Researcher: The site on this toxin from Actinomycetota mixes acidic side chains with aromatic and aliphatic ones. How does a binder satisfy charge and greasy surface together? We start with an 89-residue minibinder.

Target: MEIHSSAGRQGVSTAEMLHAFDHSVLGDDLGEVPDRWLVIGPDWAANLLEIIVLITSTGEQMIIHAMRLRATHRILLDS

Starting binder: MSRRELRALLAPLDEIRRRFLRFLRFERQRLRNRRLGPEALTRRIVFSARDWADRMARRPGFTSPEDRRRLVEAVNAVLARQGYPPFRQ

Predicted structure:
Amino acid sequence: MEIHSSAGRQGVSTAEMLHAFDHSVLGDDLGEVPDRWLVIGPDWAANLLEIIVLITSTGEQMIIHAMRLRATHRILLDS
Amino acid sequence: MSRRELRALLAPLDEIRRRFLRFLRFERQRLRNRRLGPEALTRRIVFSARDWADRMARRPGFTSPEDRRRLVEAVNAVLARQGYPPFRQ
């Protein structure tokens, strides 16, 4: 997993990003140009993070953004 | 019914199948590091498929019970082609 240098601008550490991705509860398609995925998972304190994963042209995954889960995306967890 | 008219009628289902297949590929990759046995991984994937179908059904254009049934059938058809059991409505 690659992490873009700007992904931490909202104060989420790279270790928190990786933990949240590895324990994530949901992935959702954000579009194909560029190929982006919303991933929702907990940090170590069980706070939900939203993570944006870019799929590069070679098929590699890169985290490009991470922040606390916003209310606009919380609806994706409602079942 | 012409070939063009038939394709237009089926195009939304083809788009659904394509989008679900993209989701399924991503979901397999997201779950690969969870140390799950094959049976547990299968259950997680099938649950994710049901959850995906439920989210898709909340979108505009899937308001009728028949549209939801066709959506679930399309998702289960892709699951079967990928070697997964169907989920029940």

Modeller: The structures, and every verdict on whether binding rises, falls or holds, are computed rather than measured. Each variant is built on the best design so far, the incumbent, and compared with it.

Researcher: What does p.Arg18Glu do, in the binder's first helix?

Modeller: Arg18 forms a salt bridge with the target's Glu32. The substitution is predicted to weaken binding, and the variant has no reliable placement on the target. Losing the ion pair is the likely cause.

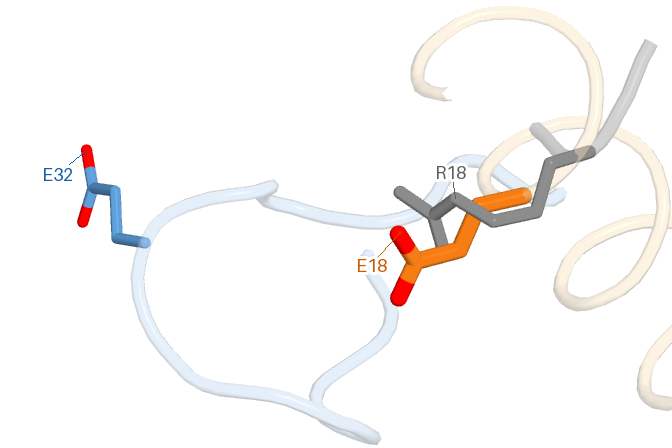
Binder p.Arg18Glu near target Glu32, with the old side chain gray, the new one orange and target residues blue. Only one of the repeated predictions is pictured each time, with dashes for its possible hydrogen bonds; a bond that most other predictions lack is treated as absent in the text.

Researcher: And p.Asp51Gln, in the second helix?

Modeller: Asp51 hydrogen-bonds to the target's Ser79. This variant is favored by the calculation and becomes the incumbent. Gln51 only grazes Ser79, while binder Arg55 settles against target Asp28. Shedding a negative charge near an acidic surface may be worth more than the hydrogen bond.

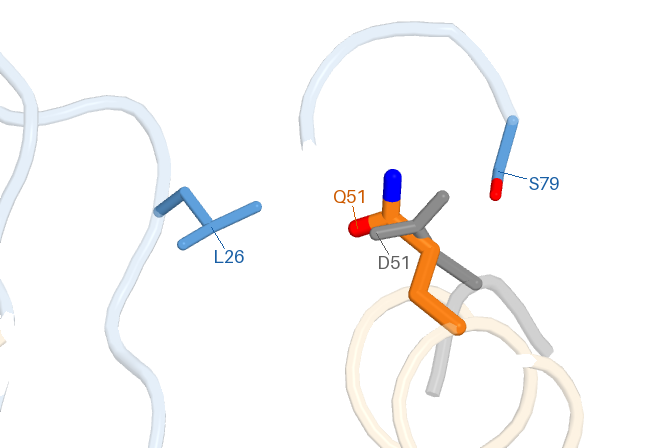
Binder p.Asp51Gln with target Leu26 and Ser79.

Researcher: What about p.Asp54Leu, one turn along?

Modeller: Asp54 has no consistent contact with the target. The variant is far less likely to bind, by the model, and no dependable complex emerges. The contacts do not explain this.

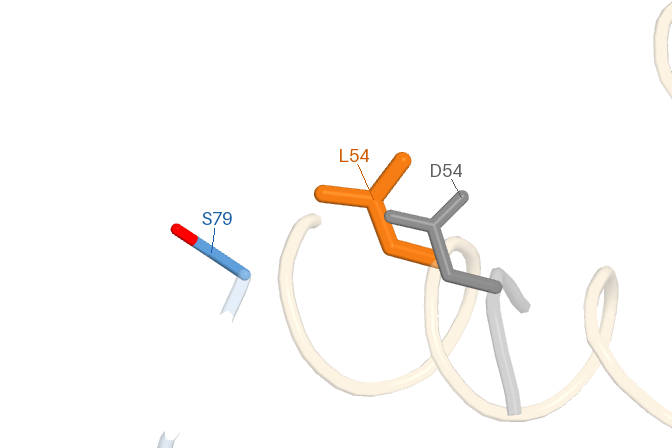
Binder p.Asp54Leu with target Ser79.

Researcher: Suppose p.Arg19Ala and p.Arg34Gln come together in the first helix.

Modeller: In the incumbent, Arg19 pairs with target Asp29. Arg34 hydrogen-bonds to the target backbone at Phe21, Asp22 and Ser24 and to the Ser24 side chain, and rests against Asp22 and His23. The pair is predicted to impair binding severely, leaving the docking uncertain. Both substitutions remove a positive charge and hydrogen-bond donors, so either could be responsible.

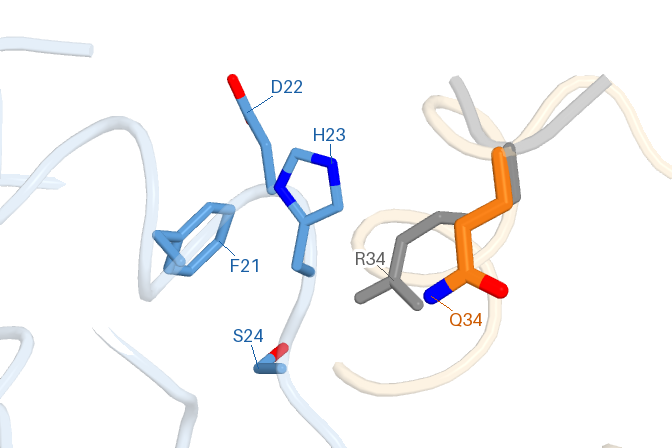
Binder p.Arg34Gln, laid onto the earlier pose, with target Phe21, Asp22, His23 and Ser24.

Researcher: How does p.Phe26Val fare?

Modeller: Phe26, in the first helix, lies against Trp37, Val39 and Ile55 on the target's strands. The calculation strongly disfavors valine and gives no clear binding mode. Though hydrophobic, valine is probably too short to cover that patch, and its branching suits a helix poorly.

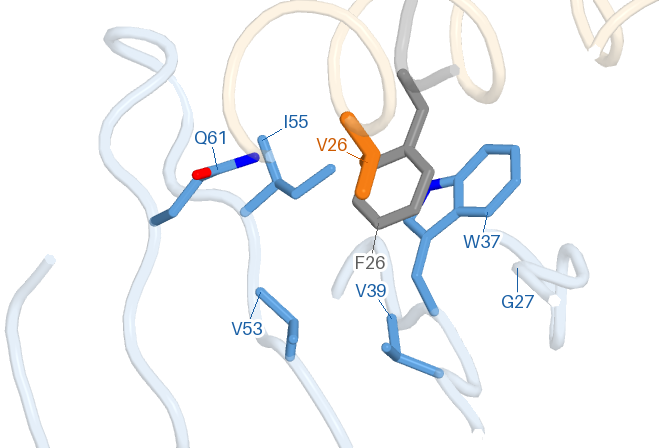
Binder p.Phe26Val with target Gly27, Trp37, Val39, Val53, Ile55 and Gln61.

Researcher: And p.Glu27Thr with p.Gln51Tyr?

Modeller: Glu27, in the first helix, just brushes target Gly27, as Gln51 does Ser79. Predicted binding is much weaker, with no trustworthy arrangement of the chains. Such light contacts explain little, and the two effects cannot be separated.

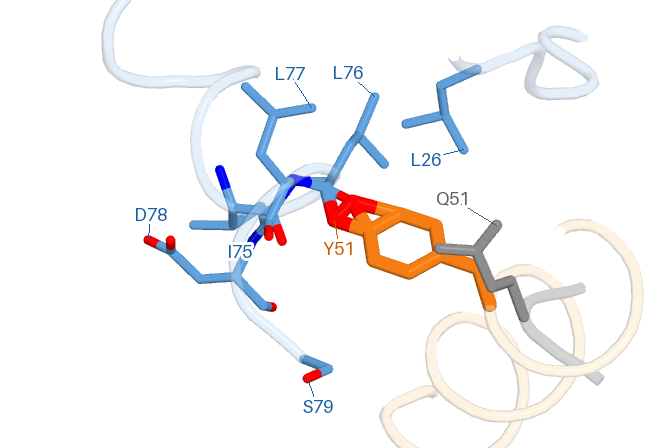
Binder p.Gln51Tyr with target Leu26, Ile75, Leu76, Leu77, Asp78 and Ser79.

Researcher: What about p.Glu27Ala alone?

Modeller: It replaces the same glutamate at the edge of target Gly27. By the model, binding becomes far less likely, and the placement is unresolved. Alanine suits helices, so poor helix propensity is an unlikely cause.

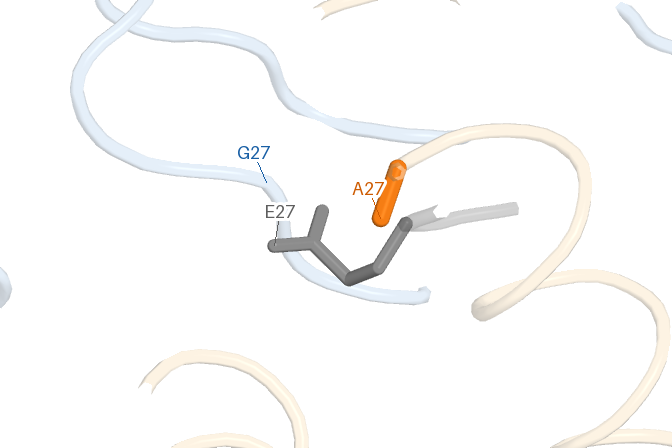
Binder p.Glu27Ala with target Gly27.

Researcher: And reversing that charge with p.Glu27Lys?

Modeller: Glu27's only link to the target is that faint touch on Gly27. Lysine is heavily disfavored by the calculation, again without a settled complex. Every replacement here removes the carboxylate, which might steady the arginine-rich binder through internal ion pairs, but the interface contacts cannot establish that.

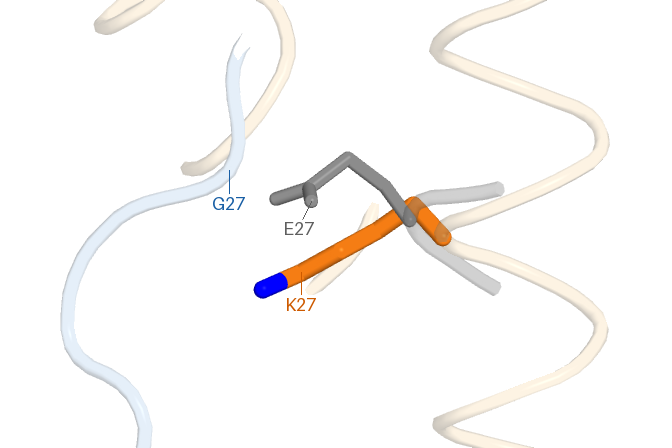
Binder p.Glu27Lys with target Gly27.

Researcher: What happens with p.Arg22Lys?

Modeller: Arg22, in the first helix, forms salt bridges with target Asp29, Glu32 and Asp35 and leans on Glu32 and Trp37. Lysine is predicted to weaken binding sharply, and no convincing fit appears. Charge alone seems insufficient: arginine's broad, flat guanidinium can engage several carboxylates beside an aromatic ring, which lysine's single amine does less readily.

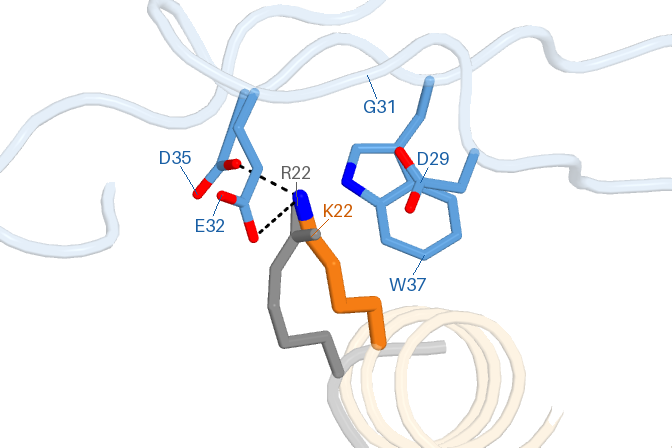
Binder p.Arg22Lys with target Asp29, Gly31, Glu32, Asp35 and Trp37.

Researcher: And its neighbor, p.Phe23Thr?

Modeller: Phe23 sits against the target's Trp37. The model makes this variant much less likely to bind and cannot place it reliably. Short, branched threonine may fail to reach the tryptophan and may also strain the helix.

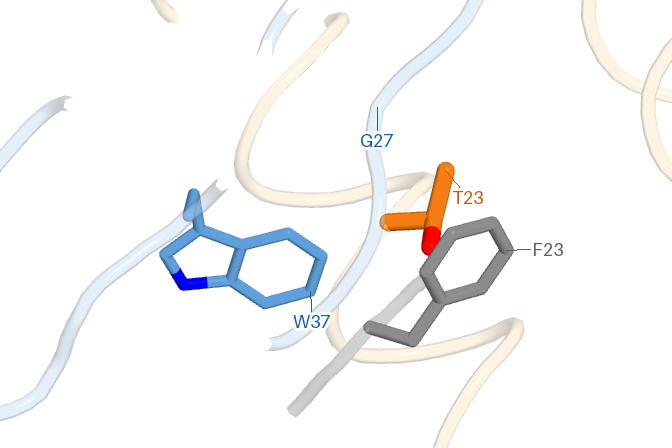
Binder p.Phe23Thr with target Gly27 and Trp37.

Researcher: What of p.Arg19Glu with p.Arg34Asp?

Modeller: These are the arginines that meet target Asp29 and the stretch from Phe21 to Ser24. The calculation disfavors the pair by a wide margin, with no dependable docking. Repulsion from the target's acids is plausible, but the neutral replacements also fare badly, so losing arginine at either position may suffice.

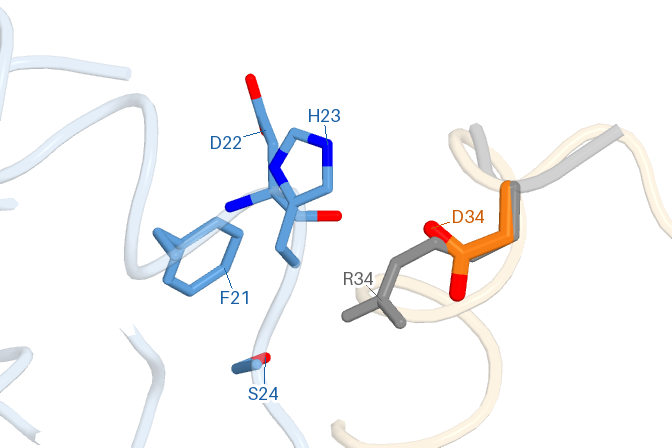
Binder p.Arg34Asp, laid onto the earlier pose, with target Phe21, Asp22, His23 and Ser24.

Researcher: How about p.Arg30Phe?

Modeller: Arg30, in the first helix, hydrogen-bonds to the backbone and side chain of target Ser24 and lies along Ser24, Leu26 and Val39. Phenylalanine is predicted to impair binding greatly, and the complex is ill defined. A ring could offer hydrophobic contact, but the position probably needs a polar tip too.

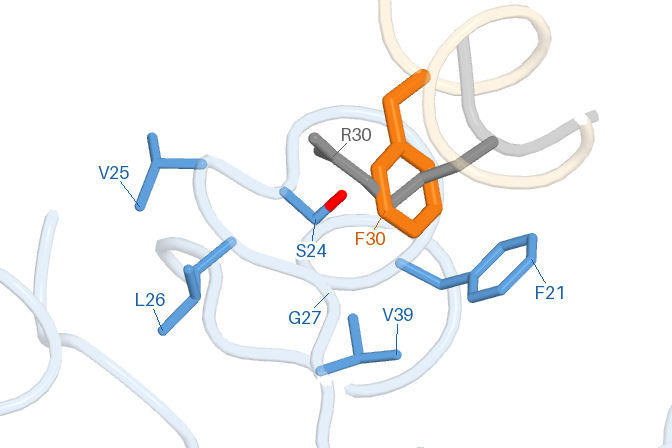
Binder p.Arg30Phe with target Phe21, Ser24, Val25, Leu26, Gly27 and Val39.

Researcher: And p.Arg22His?

Modeller: This replaces the arginine amid target Asp29, Glu32, Asp35 and Trp37. Binding is far less likely, by the model, and the orientation uncertain. Histidine is shorter and mostly neutral, so, like lysine, it presumably cannot span the acidic cluster.

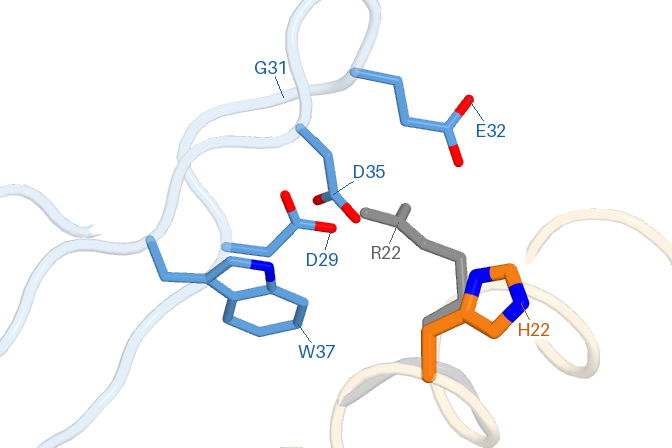
Binder p.Arg22His, laid onto the earlier pose, with target Asp29, Gly31, Glu32, Asp35 and Trp37.

Researcher: What does p.Arg18Met do?

Modeller: Arg18's partner is target Glu32. Methionine is strongly disfavored by the calculation and yields no firm placement. Since a neutral side chain suffers as well as an acidic one, the missing salt bridge fits the results better than repulsion alone.

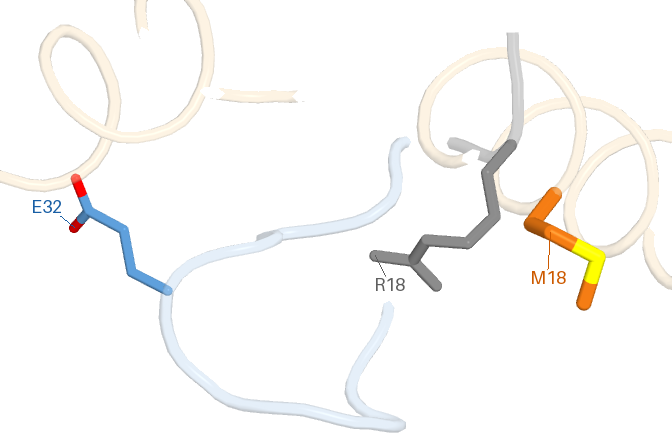
Binder p.Arg18Met with target Glu32.

Researcher: And p.Asn33Arg, in the first helix?

Modeller: Asn33 makes no lasting contact with the target. The substitution is predicted to strengthen binding greatly, and this variant becomes the incumbent. Arg33 forms a salt bridge with target Asp22 and lies against Met1, Phe21 and Asp22. Binder Phe26 gains contact with target Val53 and Gln61, including a backbone hydrogen bond to the latter, while binder Arg30 loses some hold on Ser24 and Leu26. Arginine's length probably lets it reach a charge and a nonpolar surface that asparagine cannot.

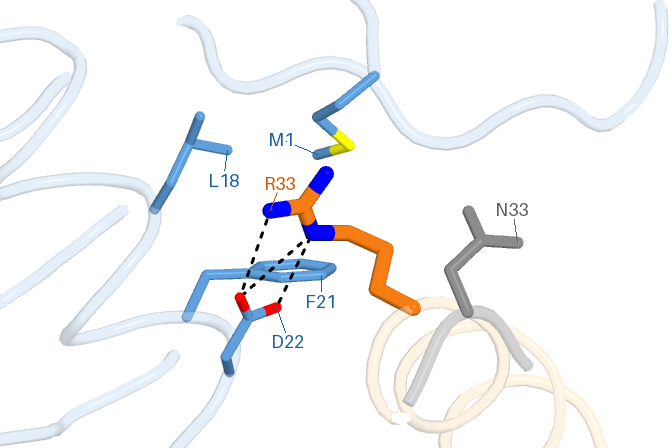
Binder p.Asn33Arg, with the old binder laid onto the new pose, beside target Met1, Leu18, Phe21 and Asp22.

Researcher: What about p.Arg58Glu, in the second helix?

Modeller: Arg58 rests against Ser79 at the target's C-terminus. The variant is much less likely to bind, by the model, with no credible complex. Glutamate may be repelled by target Asp78 and the chain's terminal carboxylate.

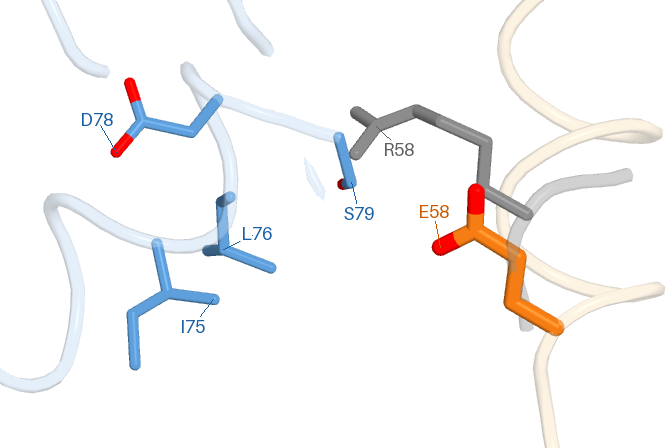
Binder p.Arg58Glu with target Ile75, Leu76, Asp78 and Ser79.

Researcher: And p.Phe23Gln together with p.Gln29Leu?

Modeller: Both lie in the first helix. Phe23 now contacts target Gly27 and Trp37, while Gln29 hydrogen-bonds to the backbone of target Gly59 and touches Gln61. The pair is predicted to improve binding and is carried forward. Gln23 keeps the Trp37 contact and adds a hydrogen bond to the Gly27 backbone, whereas Leu29 only skims Gln61.

Binder Arg22 trades its Glu32 salt bridge for a hydrogen bond to the Gly31 backbone, Arg30 regains the Ser24 backbone and Leu26, and Phe26 loses Val53 and its bond to Gln61. Glutamine may supply reach that threonine lacks, and leucine may steady the helix, but neither can be credited separately.

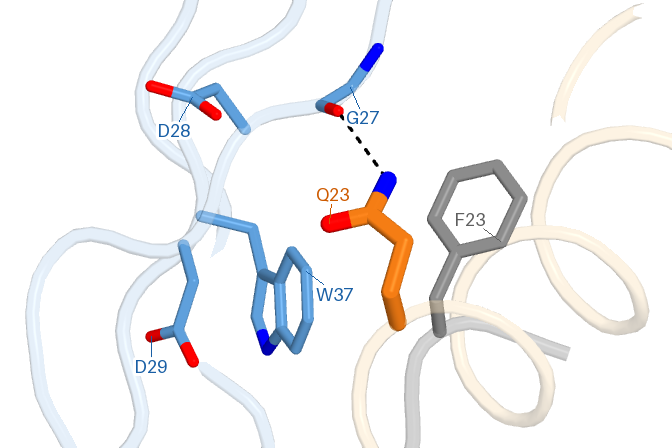
Binder p.Phe23Gln with target Gly27, Asp28, Asp29 and Trp37.

Researcher: How does p.Phe26Tyr with p.Leu29Phe fare?

Modeller: Phe26 covers target Gly27, Trp37, Val39 and Ile55, and Leu29 lightly meets Gln61. The calculation strongly disfavors the combination. Tyr26 keeps the same partners, Phe29 contacts target Phe21 and Gln61, and binder Arg22 recovers its Glu32 salt bridge. However, binder Arg30 loses target Phe21, and Arg55 loses Leu26 and the Gly27 backbone. A hydroxyl in a greasy patch or extra bulk at position 29 could shift the fit, but the cause is not isolated.

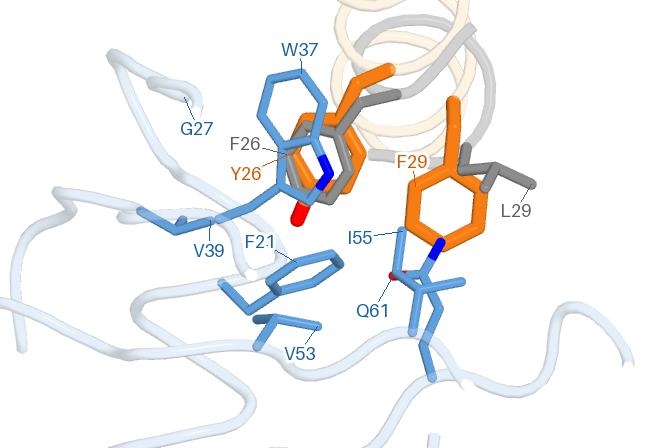
Binder p.Phe26Tyr and p.Leu29Phe with target Phe21, Gly27, Trp37, Val39, Val53, Ile55 and Gln61.

Researcher: Which design is best overall?

Modeller: The one carrying p.Phe23Gln, p.Gln29Leu, p.Asn33Arg and p.Asp51Gln. It is far more likely to bind than the starting design, by the model, and its interface is predicted with confidence.

Final binder: MSRRELRALLAPLDEIRRRFLRQLRFERLRLRRRRLGPEALTRRIVFSARQWADRMARRPGFTSPEDRRRLVEAVNAVLARQGYPPFRQ

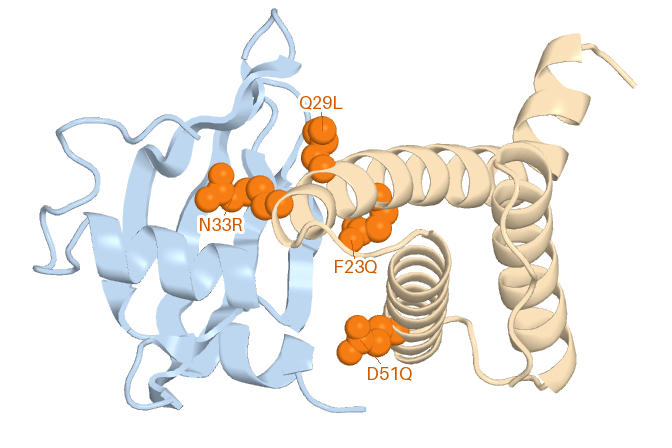
The final complex, with the target pale blue, the binder pale orange and side chains that differ from the start as orange spheres.

Researcher: So what does this target want from a binder?

Modeller: The predictions favor a helix with a hydrophobic center flanked by arginines. Binder Phe26 covers target Trp37, Val39 and Ile55, with Gln23 alongside, touching Trp37 and bonding to the Gly27 backbone. On one side, binder Arg18 pairs with target Glu32, and Arg22 with Asp29 and Asp35. On the other, binder Arg30 and Arg34 hydrogen-bond around target Ser24, while Arg33 reaches Asp22 and Phe21. From the second helix, Arg55 pairs with target Asp28 and Arg58 holds the Asp78 backbone, and neutral glutamine is preferred to aspartate at binder position 51.

The predictions argue against replacing the interface arginines, even with lysine at 22, and against short, branched side chains at 23 and 26 or tyrosine at 26 combined with phenylalanine at 29. They also favor keeping binder Glu27 and Asp54, so a residue with little target contact should not be assumed free to change.